The target is a PTS sugar transporter subunit IIB from Actinomycetes, possibly a single domain of it: MKIITVCTMGIGTSILLKMNVEKVLDQLGLSGSVEASDLGSARGASQSADLIMTNAEMARALSDVAVPVAVVHNFMDTEEIARALREAARQ

The starting binder is a nanobody of 119 residues: QWQLVESGGGLVQAGGSLRLSCTASGFKEPIDFRGWYRQTAGNEREWVAFIDSDGRASYADSVKGRFTISRDNAKNTVYLQMNSLKPEDTAVYYCAAVGLGGRAVDIYWGQGTPVTVSS

Predicted complex (target, then binder):
């Protein structure tokens, strides 16, 4: 599973989400790769990805991509991230 | 009142090493992520490294293999070990602490410590 993290608050915050997603993948025993991206690169990167994880604002900006987009409201909430990953793994 | 106090900067020859320290105090909430940024005159701050509460680390491509971030939770201190320094590493280095925000991540900054790498 290839996941792209995207954030409006600059490159640093997408890296924070990436690090927490990697942590949750390990905790759930799921295999996957996570790459942090900015909005400008995310649409292109989505063509080779299985999931985008981002906030509500960026999800609206990426509404035209074919890849599923999961909204995370609190990037530090590992239980919210786990729910989003479980949902994505089902379909 | 919270504080982030950097130390360890200075002048070093290319190929040399420095160890930066950043001690946090006075934060009312847990701080999961700590990190380092750097800035040269006329440019935006550049992310260098992050470390989480479990010790997981991530680095900018420009410093991978040369810099190591670590933390000592008992002292509430993070370190940046900078090896094989290049003149391009010359910058003011800022430690950062990342707090949990409601809708957004709050980043708290130190005042910065200058690092100069001479050829």
């Amino acid at each position: 599973m290839k996941i792209i993290t995207v954030c409006t608050m600059g490159i640093g915050t997408s890296i924070l989400l990436k690090m927490n997603v990697e942590k949750v993948l390990d905790q759930l025993g799921l295999s996957g790769s996570v790459e942090a991206s900015d909005l400008g690169s995310a649409r292109g990167a989505s063509q080779s990805a299985d999931l985008i994880m981002t906030n509500a604002e960026m999800a609206r900006a990426l509404s035209d991509v074919a890849v599923p987009v999961a909204v995370v409201h609190n990037f530090m909430d590992t239980e919210e991230i786990a729910r989003a990953l479980r949902e994505a793994a089902r379909q | 009142q919270w504080q982030l106090v950097e130390s360890g900067g200075g002048l070093v020859q290319a190929g040399g090493s420095l160890r930066l320290s950043c001690t946090a105090s006075g934060f009312k909430e847990p701080i999961d992520f700590r990190g380092w940024y750097r800035q040269t005159a006329g440019n935006e701050r550049e992310w260098v490294a992050f470390i989480d509460s479990d010790g997981r680390a991530s680095y900018a491509d420009s410093v991978k293999g040369r810099f190591t971030i670590s933390r000592d939770n008992a002292k509430n201190t993070v370190y940046l070990q900078m090896n094989s320094l290049k003149p391009e590493d010359t910058a003011v280095y800022y430690c950062a602490a990342v707090g949990l925000g409601g809708r957004a991540v709050d980043i708290y900054w130190g005042q910065g410590t200058p690092v100069t790498v001479s050829s």

The site centers on a helical stretch of the target, where nonpolar I15, L16 and M19 lead on to charged K23 and D26, with M76 in a nearby loop. The binder meets it with its framework and three variable loops, CDR1, CDR2 and CDR3. Numbering is sequential along each chain and follows no antibody scheme.

All structures and effects on binding here are computed estimates, untested by experiment. Each mutant is made from, and compared with, the best binder so far, called the working design.

Q: Is the F33L mutant predicted to bind less or more avidly than the working design?

A: Less avidly. In CDR1, F33 rests against target L16, M19, N20 and M76, whereas the leucine mutant cannot be placed with confidence. Leucine is also nonpolar, but probably too small to cover the same patch.

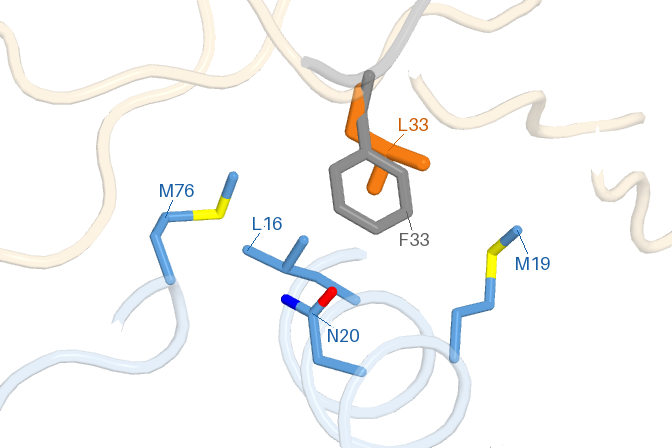
F33L beside target L16, M19, N20 and M76, with the old side chain gray, the new one orange and target residues blue. Each close-up shows one of several predicted models, with close polar atoms joined by dashes; the text follows the consensus of the predictions, so the two can differ.

Q: Does R56W compromise predicted binding?

A: Yes, it does. R56 in CDR2 lies along target K23 and forms a salt bridge with target D26. Tryptophan offers bulk but no positive charge, which may be why its complex is uncertain.

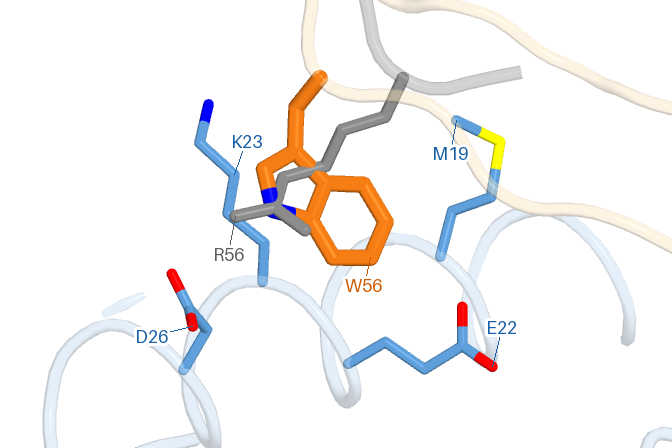
R56W with target M19, E22, K23 and D26.

Q: Does D52F strengthen or weaken the modeled complex?

A: It weakens it. D52 in CDR2 only grazes target M19 and K23, and no reliable arrangement emerges with phenylalanine. A large ring may crowd this spot, though such faint contacts cannot settle the cause.

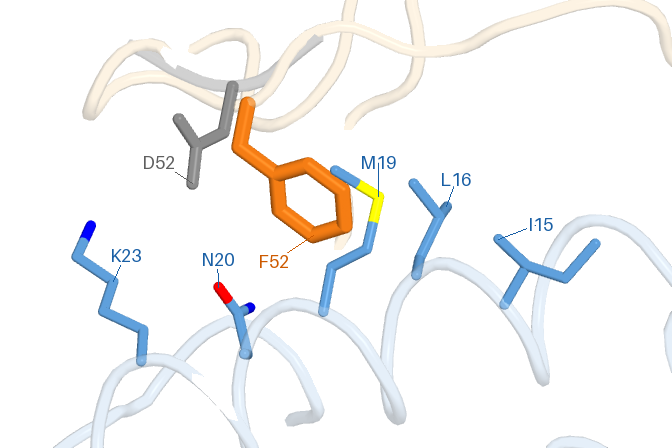
D52F laid onto the working design's pose, with target I15, L16, M19, N20 and K23.

Q: Is R56Y worth making?

A: Probably not; binding is predicted to fall. The mutant's contacts are unresolved. Tyrosine can donate a hydrogen bond, but that is presumably a poor substitute for arginine's charge pairing with target D26.

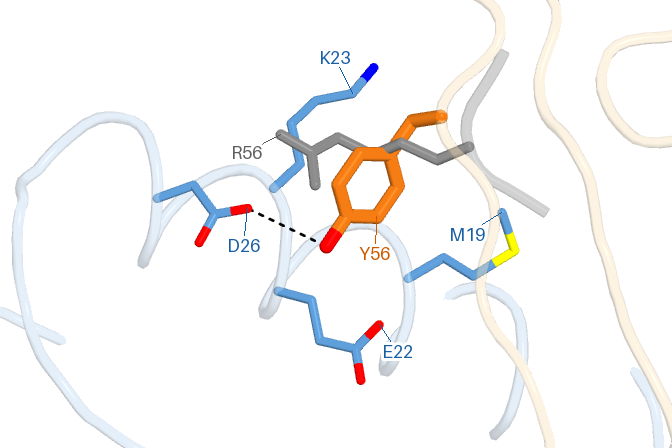
R56Y with target M19, E22, K23 and D26.

Q: If R56H+G101Q went into the binder, would the complex be more or less stable?

A: Less stable, by prediction. Histidine is shorter than arginine and mostly uncharged, so it seems ill suited to target D26. G101 in CDR3 has no lasting contact to lose, though glutamine could restrict the loop. The mutant's placement is uncertain, and neither change can be blamed alone.

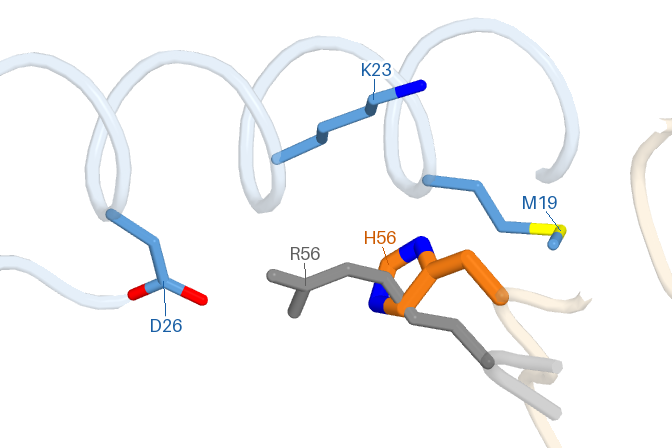
R56H with target M19, K23 and D26.

Q: Is F33L+D54E likely to harm binding?

A: Yes, it is predicted to be harmful. The pair removes the ring from target L16, M19, N20 and M76 and lengthens the CDR2 acid that pairs with target K23, leaving no dependable pose. F33L is unfavorable alone, so this says little about D54E.

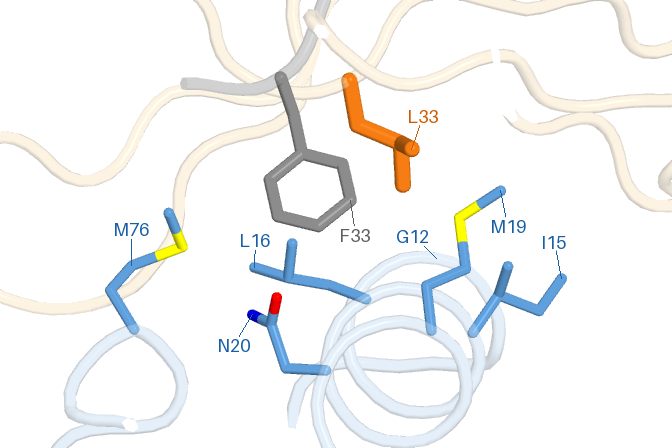
F33L with target G12, I15, L16, M19, N20 and M76.

Q: Should the D52N+R103Y mutant bind less or more avidly than the working design?

A: Less avidly, as modeled. D52 brushes target M19 and K23, and R103 in CDR3 brushes target H73. With both charges removed, the binder has no clear position on the target. These light contacts do not reveal which change matters.

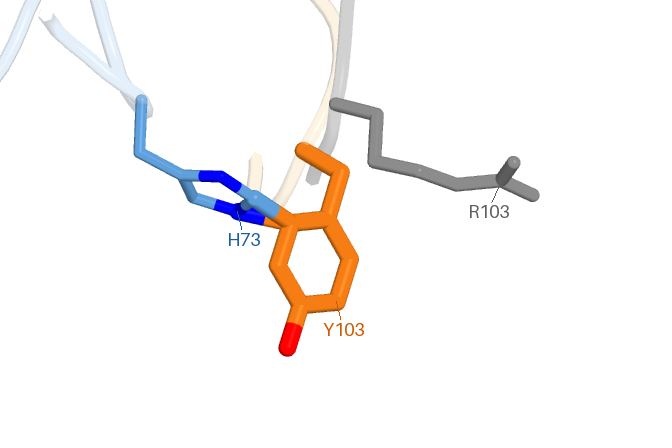
R103Y with target H73.

Q: Does V105Q compromise binding?

A: No, it is a predicted improvement, and V105Q joins the working design. In CDR3, valine lightly touches target T13, L16 and M76, while glutamine keeps only the touch on T13. Binder V98 and L100 also stop packing against target M76. A polar side chain may suit this marginal position, but the contacts do not explain the gain.

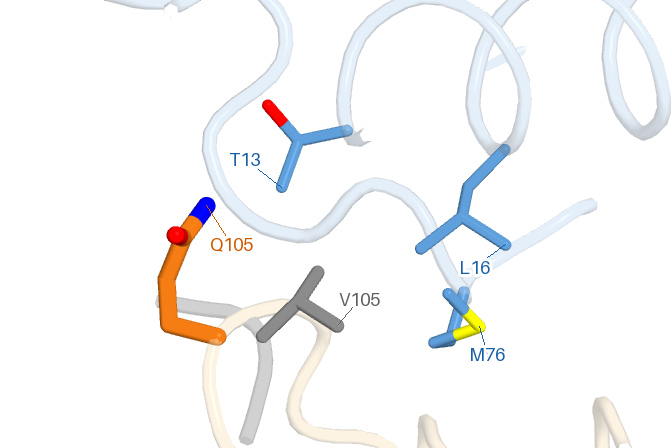
V105Q with target T13, L16 and M76.

Q: Does D54E+L100Q strengthen or weaken the complex?

A: It is predicted to strengthen it, and both changes are kept. The salt bridge from D54 to target K23 fades to a light touch with E54. L100 has no steady partner by now, and Q100 just reaches target N74. Binder D32 also loses its packing on target M76, and binder G102 its backbone hydrogen bond to target N74. Replacing an unused nonpolar side chain could help, but the contacts offer no clear reason, and neither change is isolated.

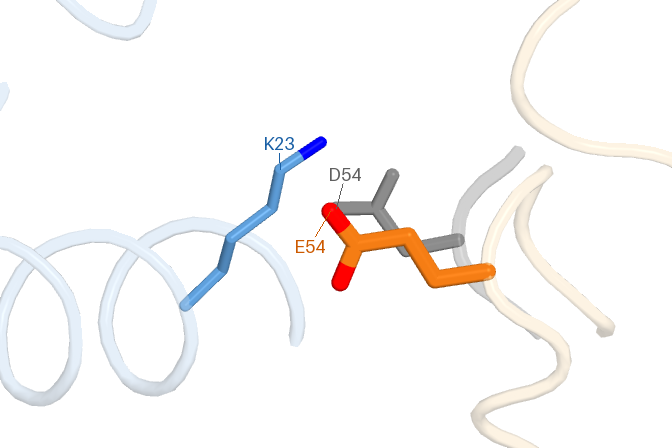
D54E with target K23.

Q: What about F33L+G101E: is it worth it?

A: Probably not; binding is predicted to fall sharply. F33 still covers target L16, M19, N20 and M76, and G101 now skims target N74, F75 and M76. The mutant cannot be positioned reliably. An acid beside that largely nonpolar loop may add to the cost of losing the ring, though its share is unknown.

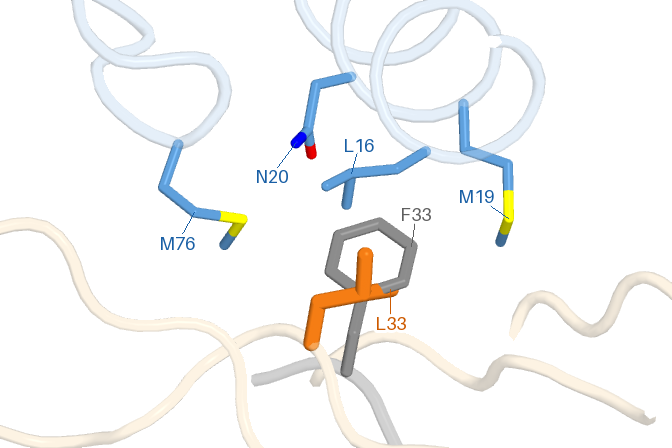
F33L with target L16, M19, N20 and M76.

Q: With I107E in the binder, would the complex be more or less stable?

A: Far less stable, by prediction. I107 in CDR3 makes no persistent target contact, yet the mutant has no convincing pose. Direct contacts do not explain this; perhaps isoleucine supports the loop's shape, or a charge is poorly tolerated here.

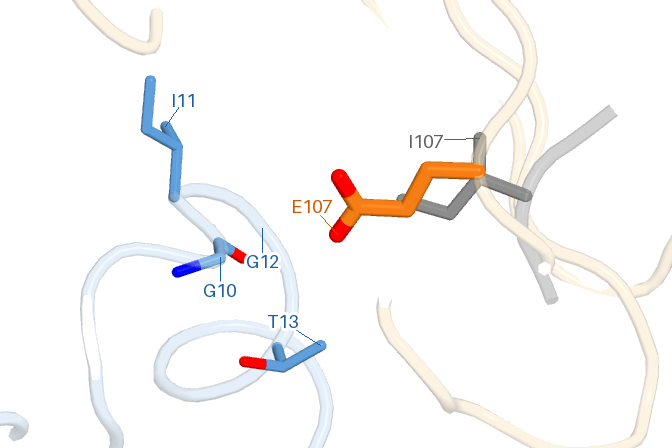
I107E with target G10, I11, G12 and T13.

Q: Is D32P likely to be harmful?

A: Yes, weaker binding is expected. In the working design, D32 of CDR1 forms a salt bridge with target K23. Proline gives that up and leans on target M76 instead. The nonpolar contact apparently fails to repay the lost charge pair, and proline may also constrain the loop.

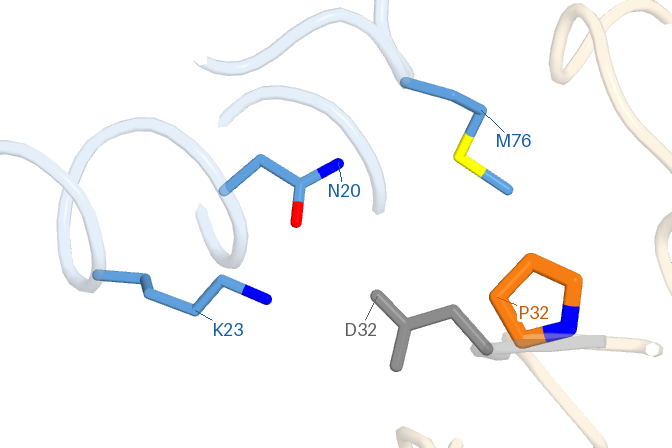
D32P with target N20, K23 and M76.

Q: Would the A57T+G102F mutant bind less or more avidly?

A: Less avidly, according to the prediction. Binder position 57, in CDR2, grazes target M19 as either alanine or threonine. In CDR3, G102 has faint contacts with target T13, L16 and M76, whereas F102 settles against target H73 and N74. New packing is no guarantee of a gain, and this mutant alone cannot separate the two changes.

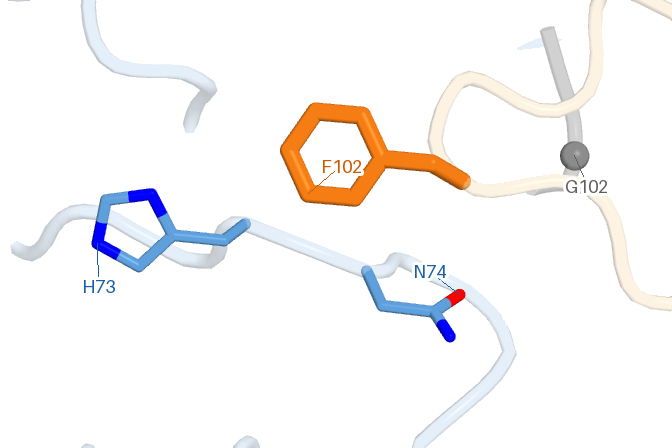
G102F with target H73 and N74, the old binder laid onto the new pose.

Q: Does F50Y compromise predicted binding?

A: Yes, severely. F50 in CDR2 sits against target G12, I15, L16 and M19, and the tyrosine mutant has no trustworthy placement. Its added hydroxyl probably finds neither room nor a hydrogen-bond partner on this nonpolar surface.

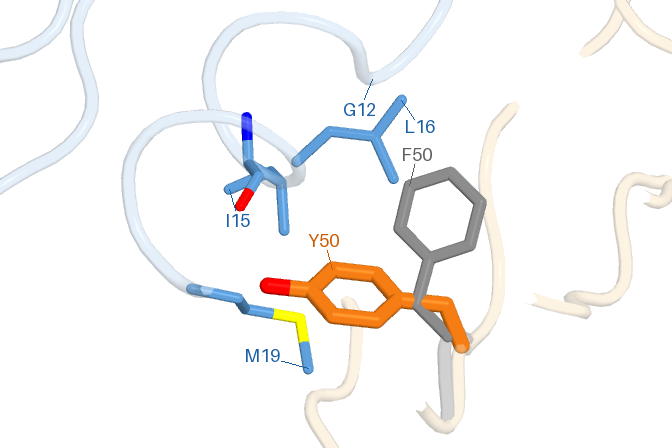
F50Y laid onto the working design's pose, with target G12, I15, L16 and M19.

Q: Does V98M strengthen or weaken the modeled complex?

A: It weakens it greatly. V98 in CDR3 presses against target L16, while methionine leaves the interface undefined. Both are nonpolar, so shape is the likely issue: a long, flexible chain may not fit where a compact, branched one does.

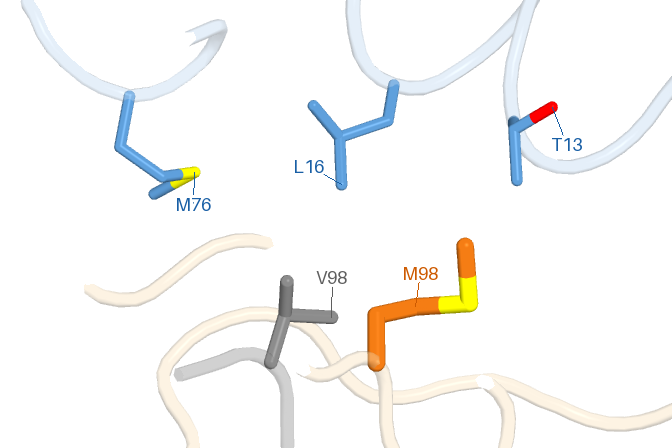
V98M with target T13, L16 and M76.

Q: Is G102N worth adopting?

A: Probably not; a loss of binding is predicted. Glycine's light contacts with target T13, L16 and M76 give way to a slight touch on target N74. Phenylalanine here also ends up by N74, suggesting that a side chain redirects this part of CDR3.

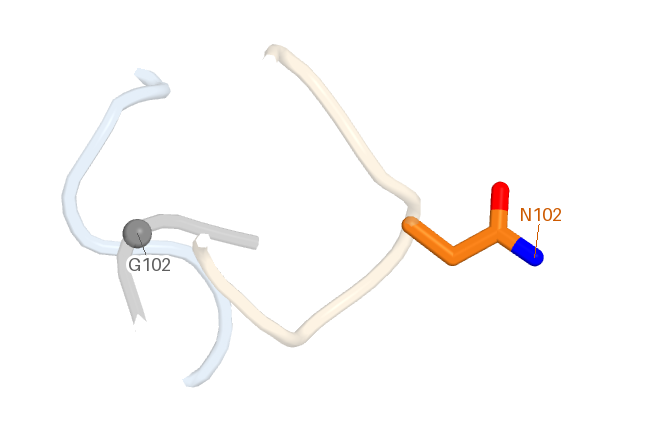
G102N, the old binder laid onto the new pose, with no target residue close enough to draw.

Q: If R56M went into the binder, would the complex be more or less stable?

A: Much less stable, as computed. R56 still pairs with target D26, and the mutant's contacts cannot be assigned with confidence. Methionine keeps a long, flexible chain without the charge, so, like the ring substitutions, it points to the salt bridge as what matters.

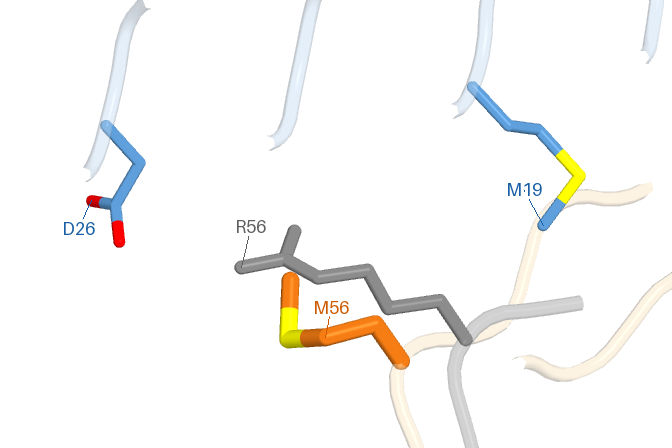
R56M with target M19 and D26.

Q: Is A57T alone likely to harm binding?

A: No, a large benefit is predicted, and the change is kept. Threonine, like alanine, only skims target M19. The gains appear elsewhere: binder W47 forms a backbone-to-backbone hydrogen bond with target G10, and binder A104 packs against target I11. Threonine favors extended backbones and may subtly alter how the binder sits. The result also implicates G102F in the earlier loss with A57T+G102F.

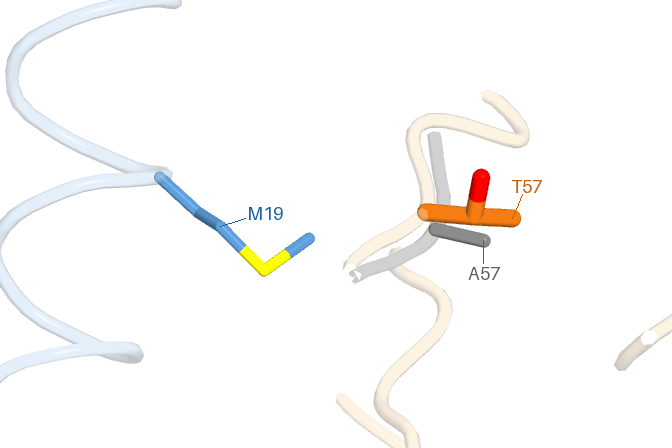
A57T with target M19.

The best design overall carries D54E+A57T+L100Q+V105Q and is predicted to bind far better than the start, with a confidently modeled interface: QWQLVESGGGLVQAGGSLRLSCTASGFKEPIDFRGWYRQTAGNEREWVAFIDSEGRTSYADSVKGRFTISRDNAKNTVYLQMNSLKPEDTAVYYCAAVGQGGRAQDIYWGQGTPVTVSS

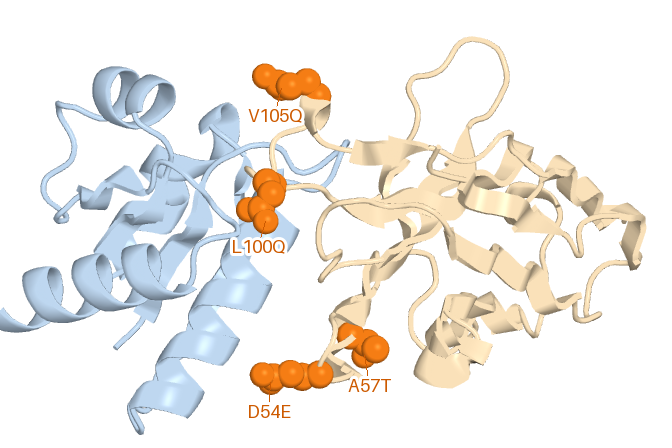
The final complex, target pale blue and binder pale orange, with side chains that differ from the start as orange spheres.

For this target, the predictions favor a nonpolar core with charge pairs at its edge. Binder F33 and F50 supply phenyl rings over target L16 and M19, supported by compact V98 on L16 and small S58 on M19. Beside them, an acid at binder position 32 pairs with target K23, and arginine at 56 pairs with target D26.

The target's loops extend the interface. Binder Y37, A104 and W109 gather around target I11, with Y37 also hydrogen-bonding to its backbone, while the backbones of binder W47 and G101 bond to target G10 and N74, respectively. At lightly touching binder positions, the predictions favor threonine at 57, glutamine at 105, and E54 together with Q100.

They argue against shrinking the binder's F33, adding a hydroxyl to F50, lengthening V98, or removing the charge of D32 or R56. They also disfavor a ring at 52, a side chain at 102 and an acid at 107, even though the original residues there make little or no contact with the target.